User: The target is a bacterial DUF1232 domain-containing protein.

Target sequence: MFMIFGFKRRKHPLPKFPPAIAPMFRQLCEALPEENIDEYKKEVEAALAAVREEAANNDRINLPLAEKLAERCMHLLSIYPELSEDKRALAIGAIRYFVVEEDPMSESKFAAGFDDDVKVMNHVLEELGLEDQYIELY

Starting nanobody, numbered sequentially: EVQLVESGGGLVQPGGSLRLSCVGSGRTISNYVMGWYRQAPGQEPEFLARISYAGRTKYADSVKGRFTISRDLAKSTVYLQMDYLKPEDTAVYYCNAFNRKLGVNAWGQGTQVTVSS

Modelled complex:
């Protein structure tokens, strides 16, 4: 019965949060006032549109994964009013990472694709107690 | 494979104005966070302005109120309007197109701005 599966269960171990991006991720984390987040809905949509356009010309782009990430960003925005200040900062960090608000001159090495986005999002989802929404990377 | 070419630099008197242009080719510039940076000899590069996917702008405090970033998607061009120029604004100015998820961190060749005192 479904009650047997009501406890926290992971299908796979969470990949480690990438240590190389942790300082940059912490810089993205900022608890914004609730009235300031509507602009991020437009930013997530525009970032996903950019991925869709590239995917039309590039079979290697993992569009389904980008769509899952965008959906999770939109979910975080939908529950944002209910989040504590520290959880708001984490949610904004994940969203800012998805919409590429980090510094292009950062010393951090950047891997193309969405693997790091998934690791960041899953870490934030864990901190928010939303483990049932993890994105499977493999 | 987005390629960026800056233009509009030159010599200007203090208090004058210039408009820099950055023409992108190969991909639509709306797919990138577009930015302007500058570097004077012997100095670290300095962020000036950026414009997001949805057109939202951000400025460094050092240029806020004097510089304006804008874009014309139809011309695939990003602009930097620079007003009330000072000798301290003398530098090579660079355009940047950035999208980590697509593996793009493209820079133009730069355009020299010289504010003579």
């Amino acid at each position: 019965m479904f009650m047997i599966f009501g406890f926290k269960r992971r299908k796979h171990p969470l990949p480690k949060f990438p240590p190389a991006i942790a300082p940059m991720f912490r810089q993205l984390c900022e608890a914004l006032p609730e009235e300031n987040i509507d602009e991020y809905k437009k930013e997530v949509e525009a970032a996903l549109a950019a991925v869709r356009e590239e995917a039309a010309n590039n079979d290697r782009i993992n569009l389904p994964l980008a769509e899952k990430l965008a959906e999770r960003c939109m979910h975080l925005l939908s529950i944002y009013p209910e989040l504590s200040e520290d959880k708001r900062a984490l949610a904004i960090g994940a969203i800012r990472y998805f919409v590429v608000e980090e510094d292009p001159m950062s010393e951090s090495k950047f891997a193309a694709g969405f693997d790091d986005d998934v690791k960041v999002m899953n870490h934030v989802l864990e901190e928010l107690g939303l483990e049932d929404q993890y994105i499977e990377l493999y | 494979e987005v390629q960026l070419v800056e233009s509009g630099g030159g010599l200007v008197q203090p208090g004058g104005s210039l408009r820099l242009s950055c023409v992108g080719s190969g991909r639509t510039i709306s797919n990138y966070v577009m930015g302007w940076y500058r570097q004077a000899p012997g100095q670290e590069p300095e962020f000036l302005a950026r414009i997001s996917y949805a057109g939202r702008t951000k400025y460094a405090d050092s240029v806020k109120g004097r510089f304006t970033i804008s874009r014309d998607l139809a011309k695939s061009t990003v602009y930097l309007q620079m007003d009330y120029l000072k000798p301290e604004d003398t530098a090579v100015y660079y355009c940047n197109a950035f999208n980590r998820k697509l593996g793009v961190n493209a820079w133009g060749q730069g355009t020299q701005v010289t504010v003579s005192s």

All structures and binding outcomes here are computed, not measured.

What does p.Ser52His + p.Ala54Arg do? In the binder's CDR2, Ser52 hydrogen-bonds to target Glu43 and Ala54 rests against it.

Expert: It brings a large predicted loss. His52 bonds to the target's Val99 backbone and Arg54 lies against Lys42, Glu43 and Ala46, but binder Tyr53 loses three contacts. Two bulkier neighbors may dislodge it.

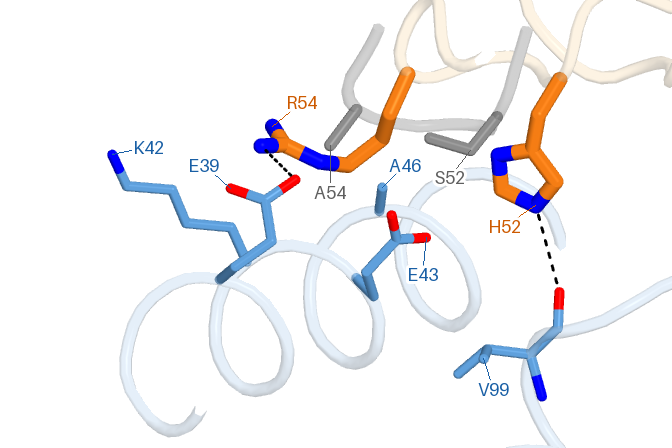
Close-up of p.Ser52His + p.Ala54Arg (old side chains gray, new orange) with target Lys42, Glu43, Ala46 and Val99 (blue). The close-ups each come from a single predicted structure, whose polar contacts are dashed; some don't hold up in repeat predictions, and the text doesn't count them.

User: And p.Arg56Asn + p.Asn96Thr? Arg56 forms salt bridges with target Glu39, Glu43 and Glu101, while CDR3's Asn96 touches Pro104.

Expert: The prediction is a loss. Asn56 manages only a hydrogen bond to Glu43, and Thr96 has no stable partner. Removing a positive charge from an acidic patch plausibly hurts, though neither substitution is isolated.

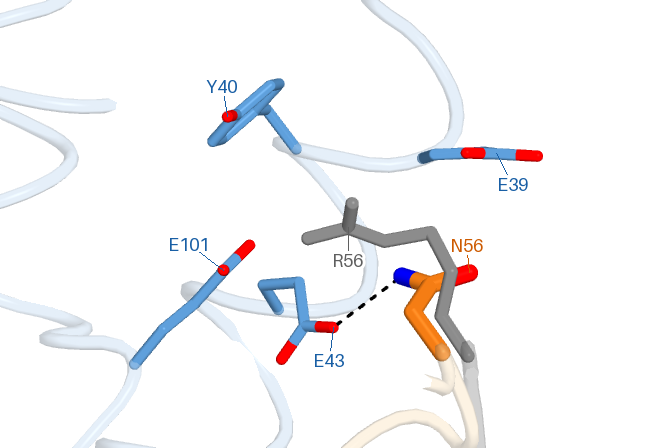
p.Arg56Asn with target Glu39, Glu43 and Glu101.

User: What about p.Tyr53Phe + p.Asn96Lys? Asn96 contacts target Pro104, and Tyr53 sits against Ala46, Ala47, Ala50, Val99 and Val100.

Expert: This pair gives a predicted gain and becomes the parent, the design that further substitutions build on. Phe53 keeps those contacts except Ala50, and Lys96 hydrogen-bonds to the Pro104 backbone. The nonpolar patch may prefer a ring without a hydroxyl, but this round cannot divide the credit.

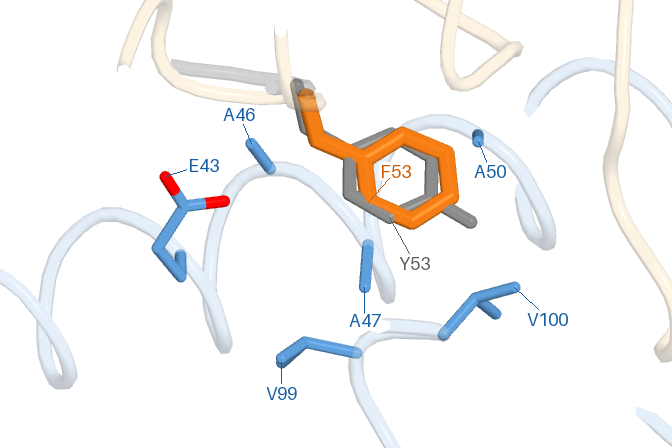
p.Tyr53Phe with target Ala46, Ala47, Val99 and Val100.

User: How does p.Arg27Val + p.Ala54Pro fare? CDR1's Arg27 pairs with target Glu54. Binder Ala54 touches Lys42 and Glu43, bonding to the latter through its backbone.

Expert: The predicted loss is large, and no reliable complex emerges. Valine cannot form a salt bridge and proline lacks a backbone NH, so either could be responsible.

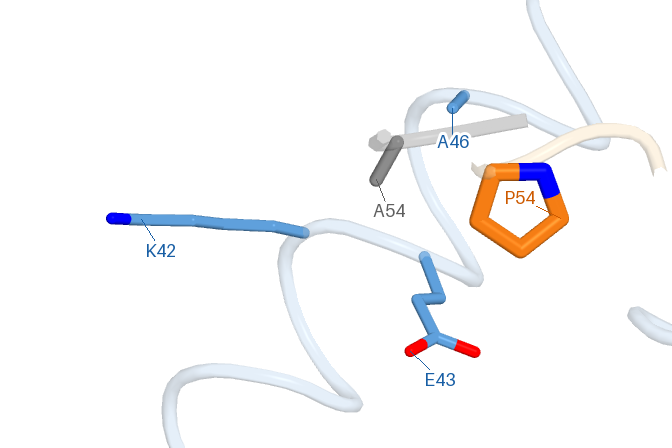
p.Ala54Pro with target Lys42, Glu43 and Ala46.

User: Suppose p.Phe53Tyr restores the hydroxyl, where Phe53 meets target Ala46, Ala47, Val99 and Val100?

Expert: That is a predicted loss. Tyr53 touches the same residues, so the likely cost is placing a polar group in nonpolar surroundings. This isolates phenylalanine's advantage, while Lys96's contribution stays unknown.

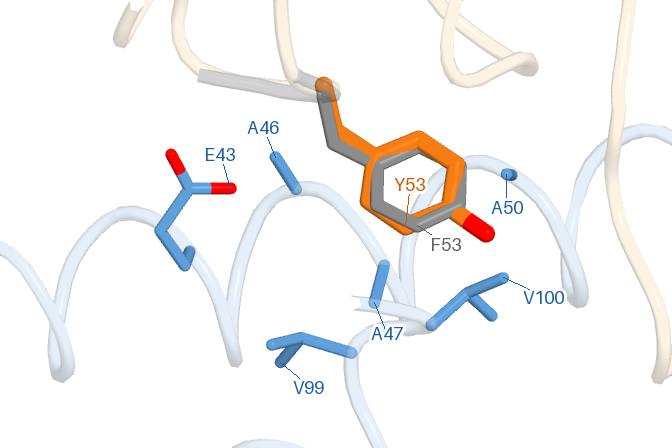
p.Phe53Tyr with target Ala46, Ala47, Val99 and Val100.

User: Next is p.Ala54Tyr + p.Leu102Asn. Ala54 adjoins target Lys42 and Glu43, and CDR3's Leu102 leans on Val51 and Glu54.

Expert: A large loss is predicted, with no dependable docking. Tyrosine may crowd the target helix, while asparagine gives up a hydrophobic contact.

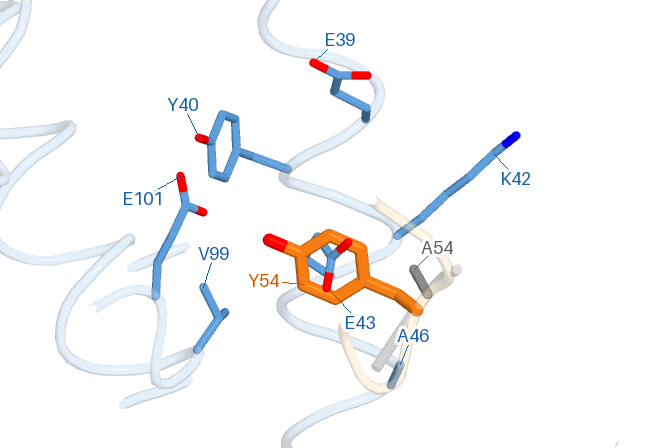
p.Ala54Tyr, overlaid on the parent's pose, with target Lys42, Glu43 and Ala46.

User: Does p.Met34Ser matter? This CDR1 methionine has no lasting target contact.

Expert: Predicted binding is essentially unchanged, and the parent stays. Ser34 also remains off the interface, probably explaining why only minor contacts shift elsewhere.

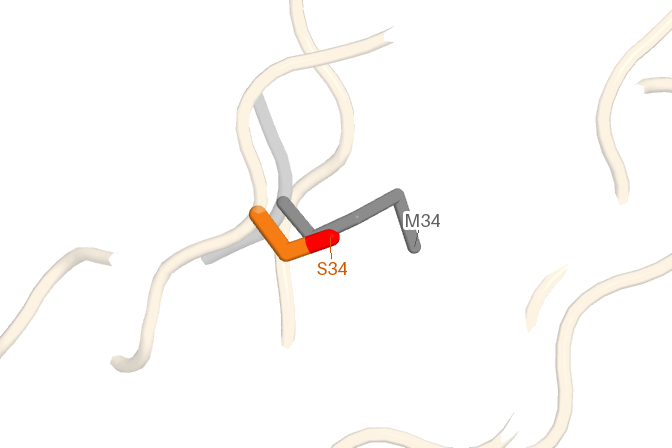
p.Met34Ser, with no target residue near enough to draw.

User: And p.Ser52Leu, replacing the serine that hydrogen-bonds to target Glu43?

Expert: The prediction stays level, so Ser52 is kept. Leu52 nestles against Glu43 and Glu101, and the backbones of binder Phe53 and Gly55 bond to Glu43. These may offset the serine's bond and the salt bridge from binder Arg56 to Glu43, both of which disappear.

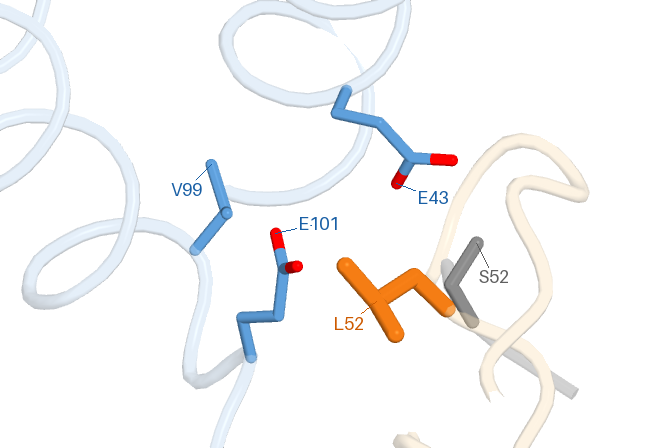
p.Ser52Leu with target Glu43, Val99 and Glu101.

User: What happens with p.Ala54His alone, where alanine sits against target Lys42 and Glu43?

Expert: It comes out as a predicted loss. The binder shifts, His54 only grazes Glu43 and Glu101, and the contacts of binder Ser52 with Glu43 and Phe53 with Ala46 vanish. The position seems to need a small residue, consistent with the paired rounds involving arginine, proline and tyrosine.

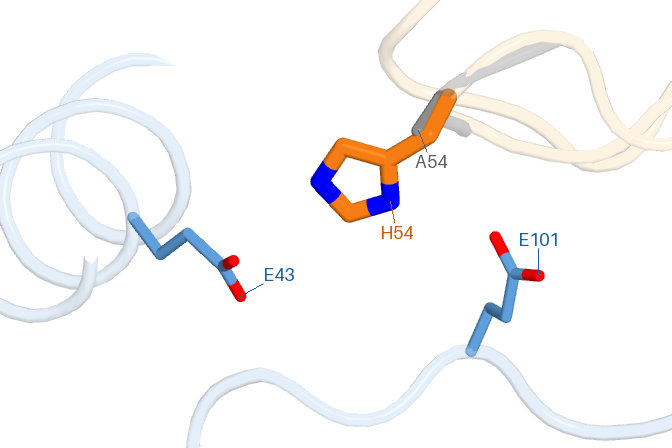
p.Ala54His with target Glu43 and Glu101, the parent overlaid on the new pose.

User: Consider p.Phe98Arg + p.Leu102Asn in CDR3. Binder Phe98 contacts target Val100 and Pro104, and Leu102 contacts Val51 and Glu54.

Expert: Together they cause a large predicted loss, leaving no trustworthy pose. Two hydrophobic side chains turn polar, probably weakening the packing. Asn102 features in two losing pairs, but never alone.

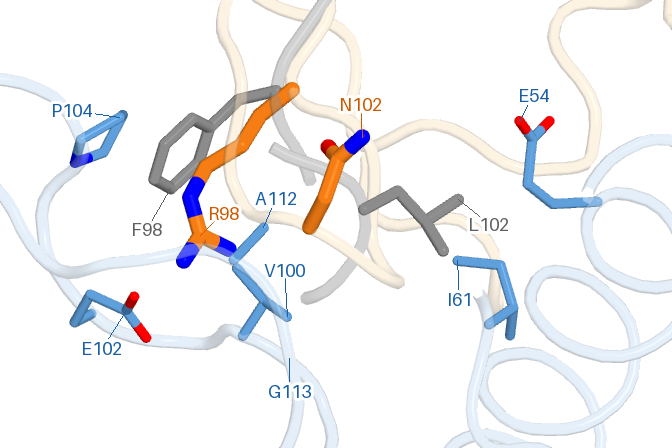
p.Phe98Arg + p.Leu102Asn, overlaid on the parent's pose, with target Glu54, Val100 and Pro104.

User: How about p.Lys101Thr? This CDR3 lysine bonds to the backbones of target Tyr97, Phe98 and Gly113, touches Phe98, Val100 and Phe114, and pairs with Asp117.

Expert: There is no appreciable predicted change, so the parent stands. Thr101 retains just the backbone-to-backbone bond with Gly113 and the Phe114 contact. Lysine's extra interactions may only repay the cost of confining a long, charged side chain.

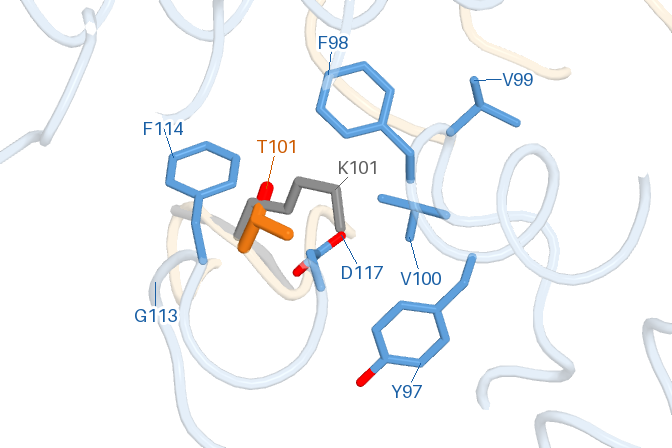
p.Lys101Thr with target Phe98, Gly113, Phe114 and Asp117.

User: What of p.Arg27Tyr + p.Ser52Lys? Arg27 has its salt bridge to target Glu54, and Ser52 its bond to Glu43.

Expert: The result is a large predicted loss. Tyr27 finds no consistent partner. Lys52 pairs with Glu101 and bonds to the Val99 and Val100 backbones, but binder Arg56 lets go of Glu43. The new interactions apparently cannot replace the lost salt bridges.

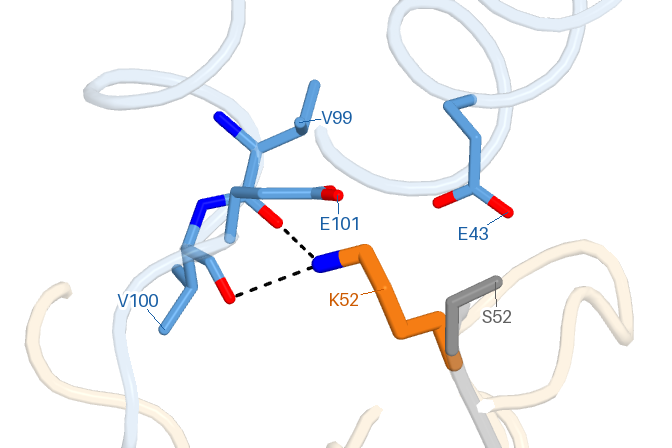
p.Ser52Lys with target Glu43, Val99, Val100 and Glu101.

User: And p.Gly103Leu, at a CDR3 glycine that just brushes target Ala112?

Expert: Predicted binding suffers a large loss. Leu103 reaches Arg60, Ile61 and Ala112, but the binder moves, separating its Tyr37 from Met105, Val33 from Val100 and Ser52 from Glu43. Glycine's size or flexibility probably lets the loop seat properly.

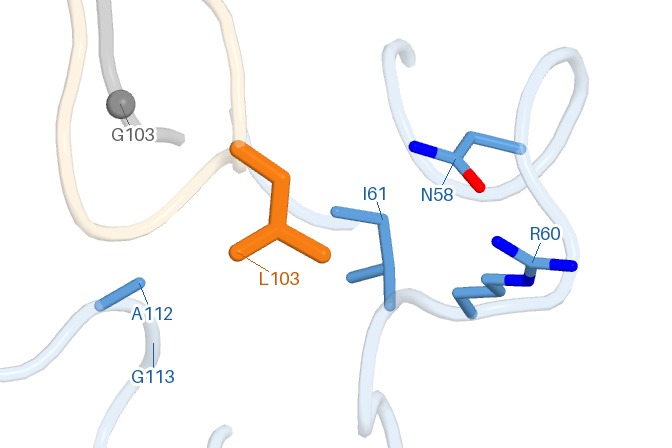
p.Gly103Leu with target Arg60, Ile61 and Ala112.

User: What does p.Arg50Thr + p.Phe53Ser do? CDR2's Arg50 bonds to the backbones of target Glu101 and Glu102, while Phe53 covers the alanine and valine patch.

Expert: A large predicted loss follows. Thr50 only skims Pro104, and Ser53 bonds to Glu101 instead of covering the patch. Losing the ring is a plausible cause, although the shortened arginine could contribute too.

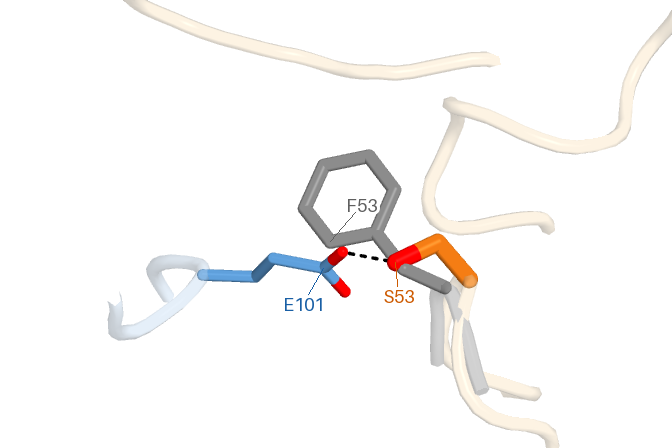
p.Phe53Ser with target Glu101, the parent overlaid on the new pose.

User: What about p.Lys101Ser, replacing the lysine that engages target Tyr97, Phe98, Val100, Gly113, Phe114 and Asp117?

Expert: Serine delivers a predicted gain and is carried forward as the new parent. It keeps the Gly113 backbone bond and the Phe114 contact, just as threonine does. A smaller, unbranched side chain may fit more easily, but the contacts do not explain the difference.

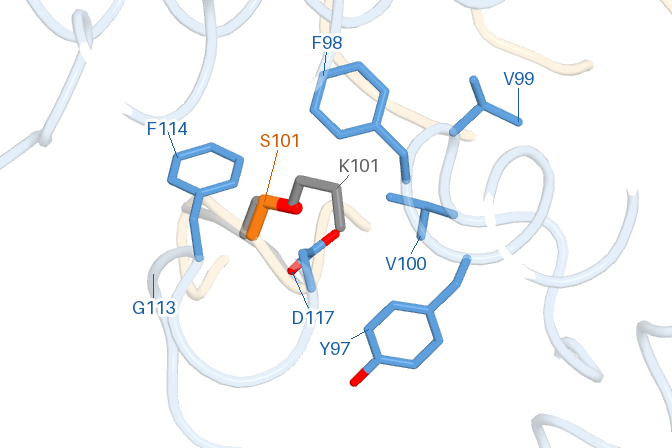
p.Lys101Ser with target Phe98, Gly113, Phe114 and Asp117.

User: And p.Arg100Leu? This CDR3 arginine forms salt bridges with target Glu102 and Asp117, bonds to the Tyr97 backbone, and lies against Tyr97 and Phe110.

Expert: The model predicts a large loss and cannot place the binder with confidence. Leucine offers neither charge nor side-chain hydrogen bonds, which suggests that arginine anchors this loop.

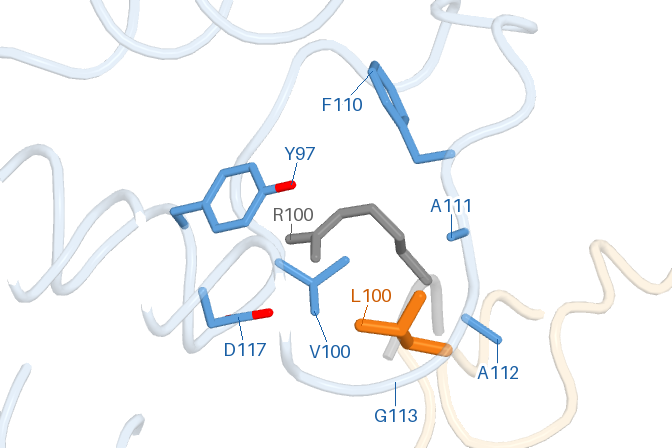
p.Arg100Leu, overlaid on the parent's pose, with target Tyr97, Phe110 and Asp117.

User: Which design is best overall?

Expert: The one carrying p.Tyr53Phe + p.Asn96Lys + p.Lys101Ser, a large predicted gain over the start, with a confidently modelled interface.

Its sequence is: EVQLVESGGGLVQPGGSLRLSCVGSGRTISNYVMGWYRQAPGQEPEFLARISFAGRTKYADSVKGRFTISRDLAKSTVYLQMDYLKPEDTAVYYCKAFNRSLGVNAWGQGTQVTVSS

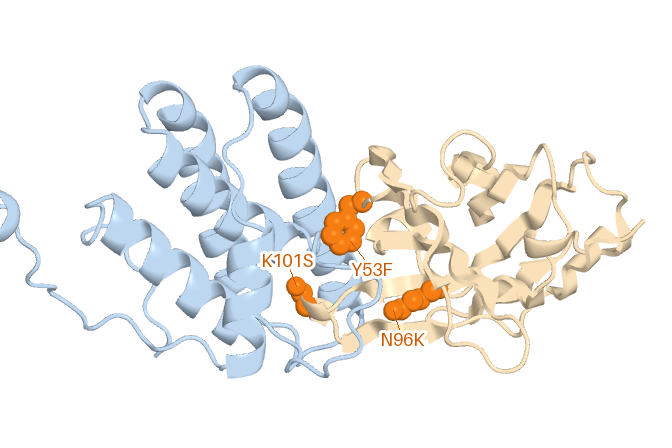
The final complex, target pale blue and binder pale orange, with substituted side chains as orange spheres.

User: So what does this target want from a binder?

Expert: The predictions favor positive charges facing its acidic residues. The clearest case is binder Arg100 with target Glu102 and Asp117. Arg56 with Glu43 and Glu101, and Arg27 with Glu54, also look useful, though each is replaced only in paired substitutions.

They also favor hydrophobic packing, with phenylalanine rather than tyrosine at binder position 53, against target Ala46, Ala47, Val99 and Val100. Binder Phe98 on target Val100, and Leu102 on Val51 and Ile61, probably help as well.

Small residues suit the other key binder positions: alanine at 54, serine at 101 and glycine at 103. Position 52 accepts serine or leucine. Avoid bulk at 54 and 103, polar groups at 53 and removal of Arg100, and treat new contacts with caution when they displace the rest of the interface.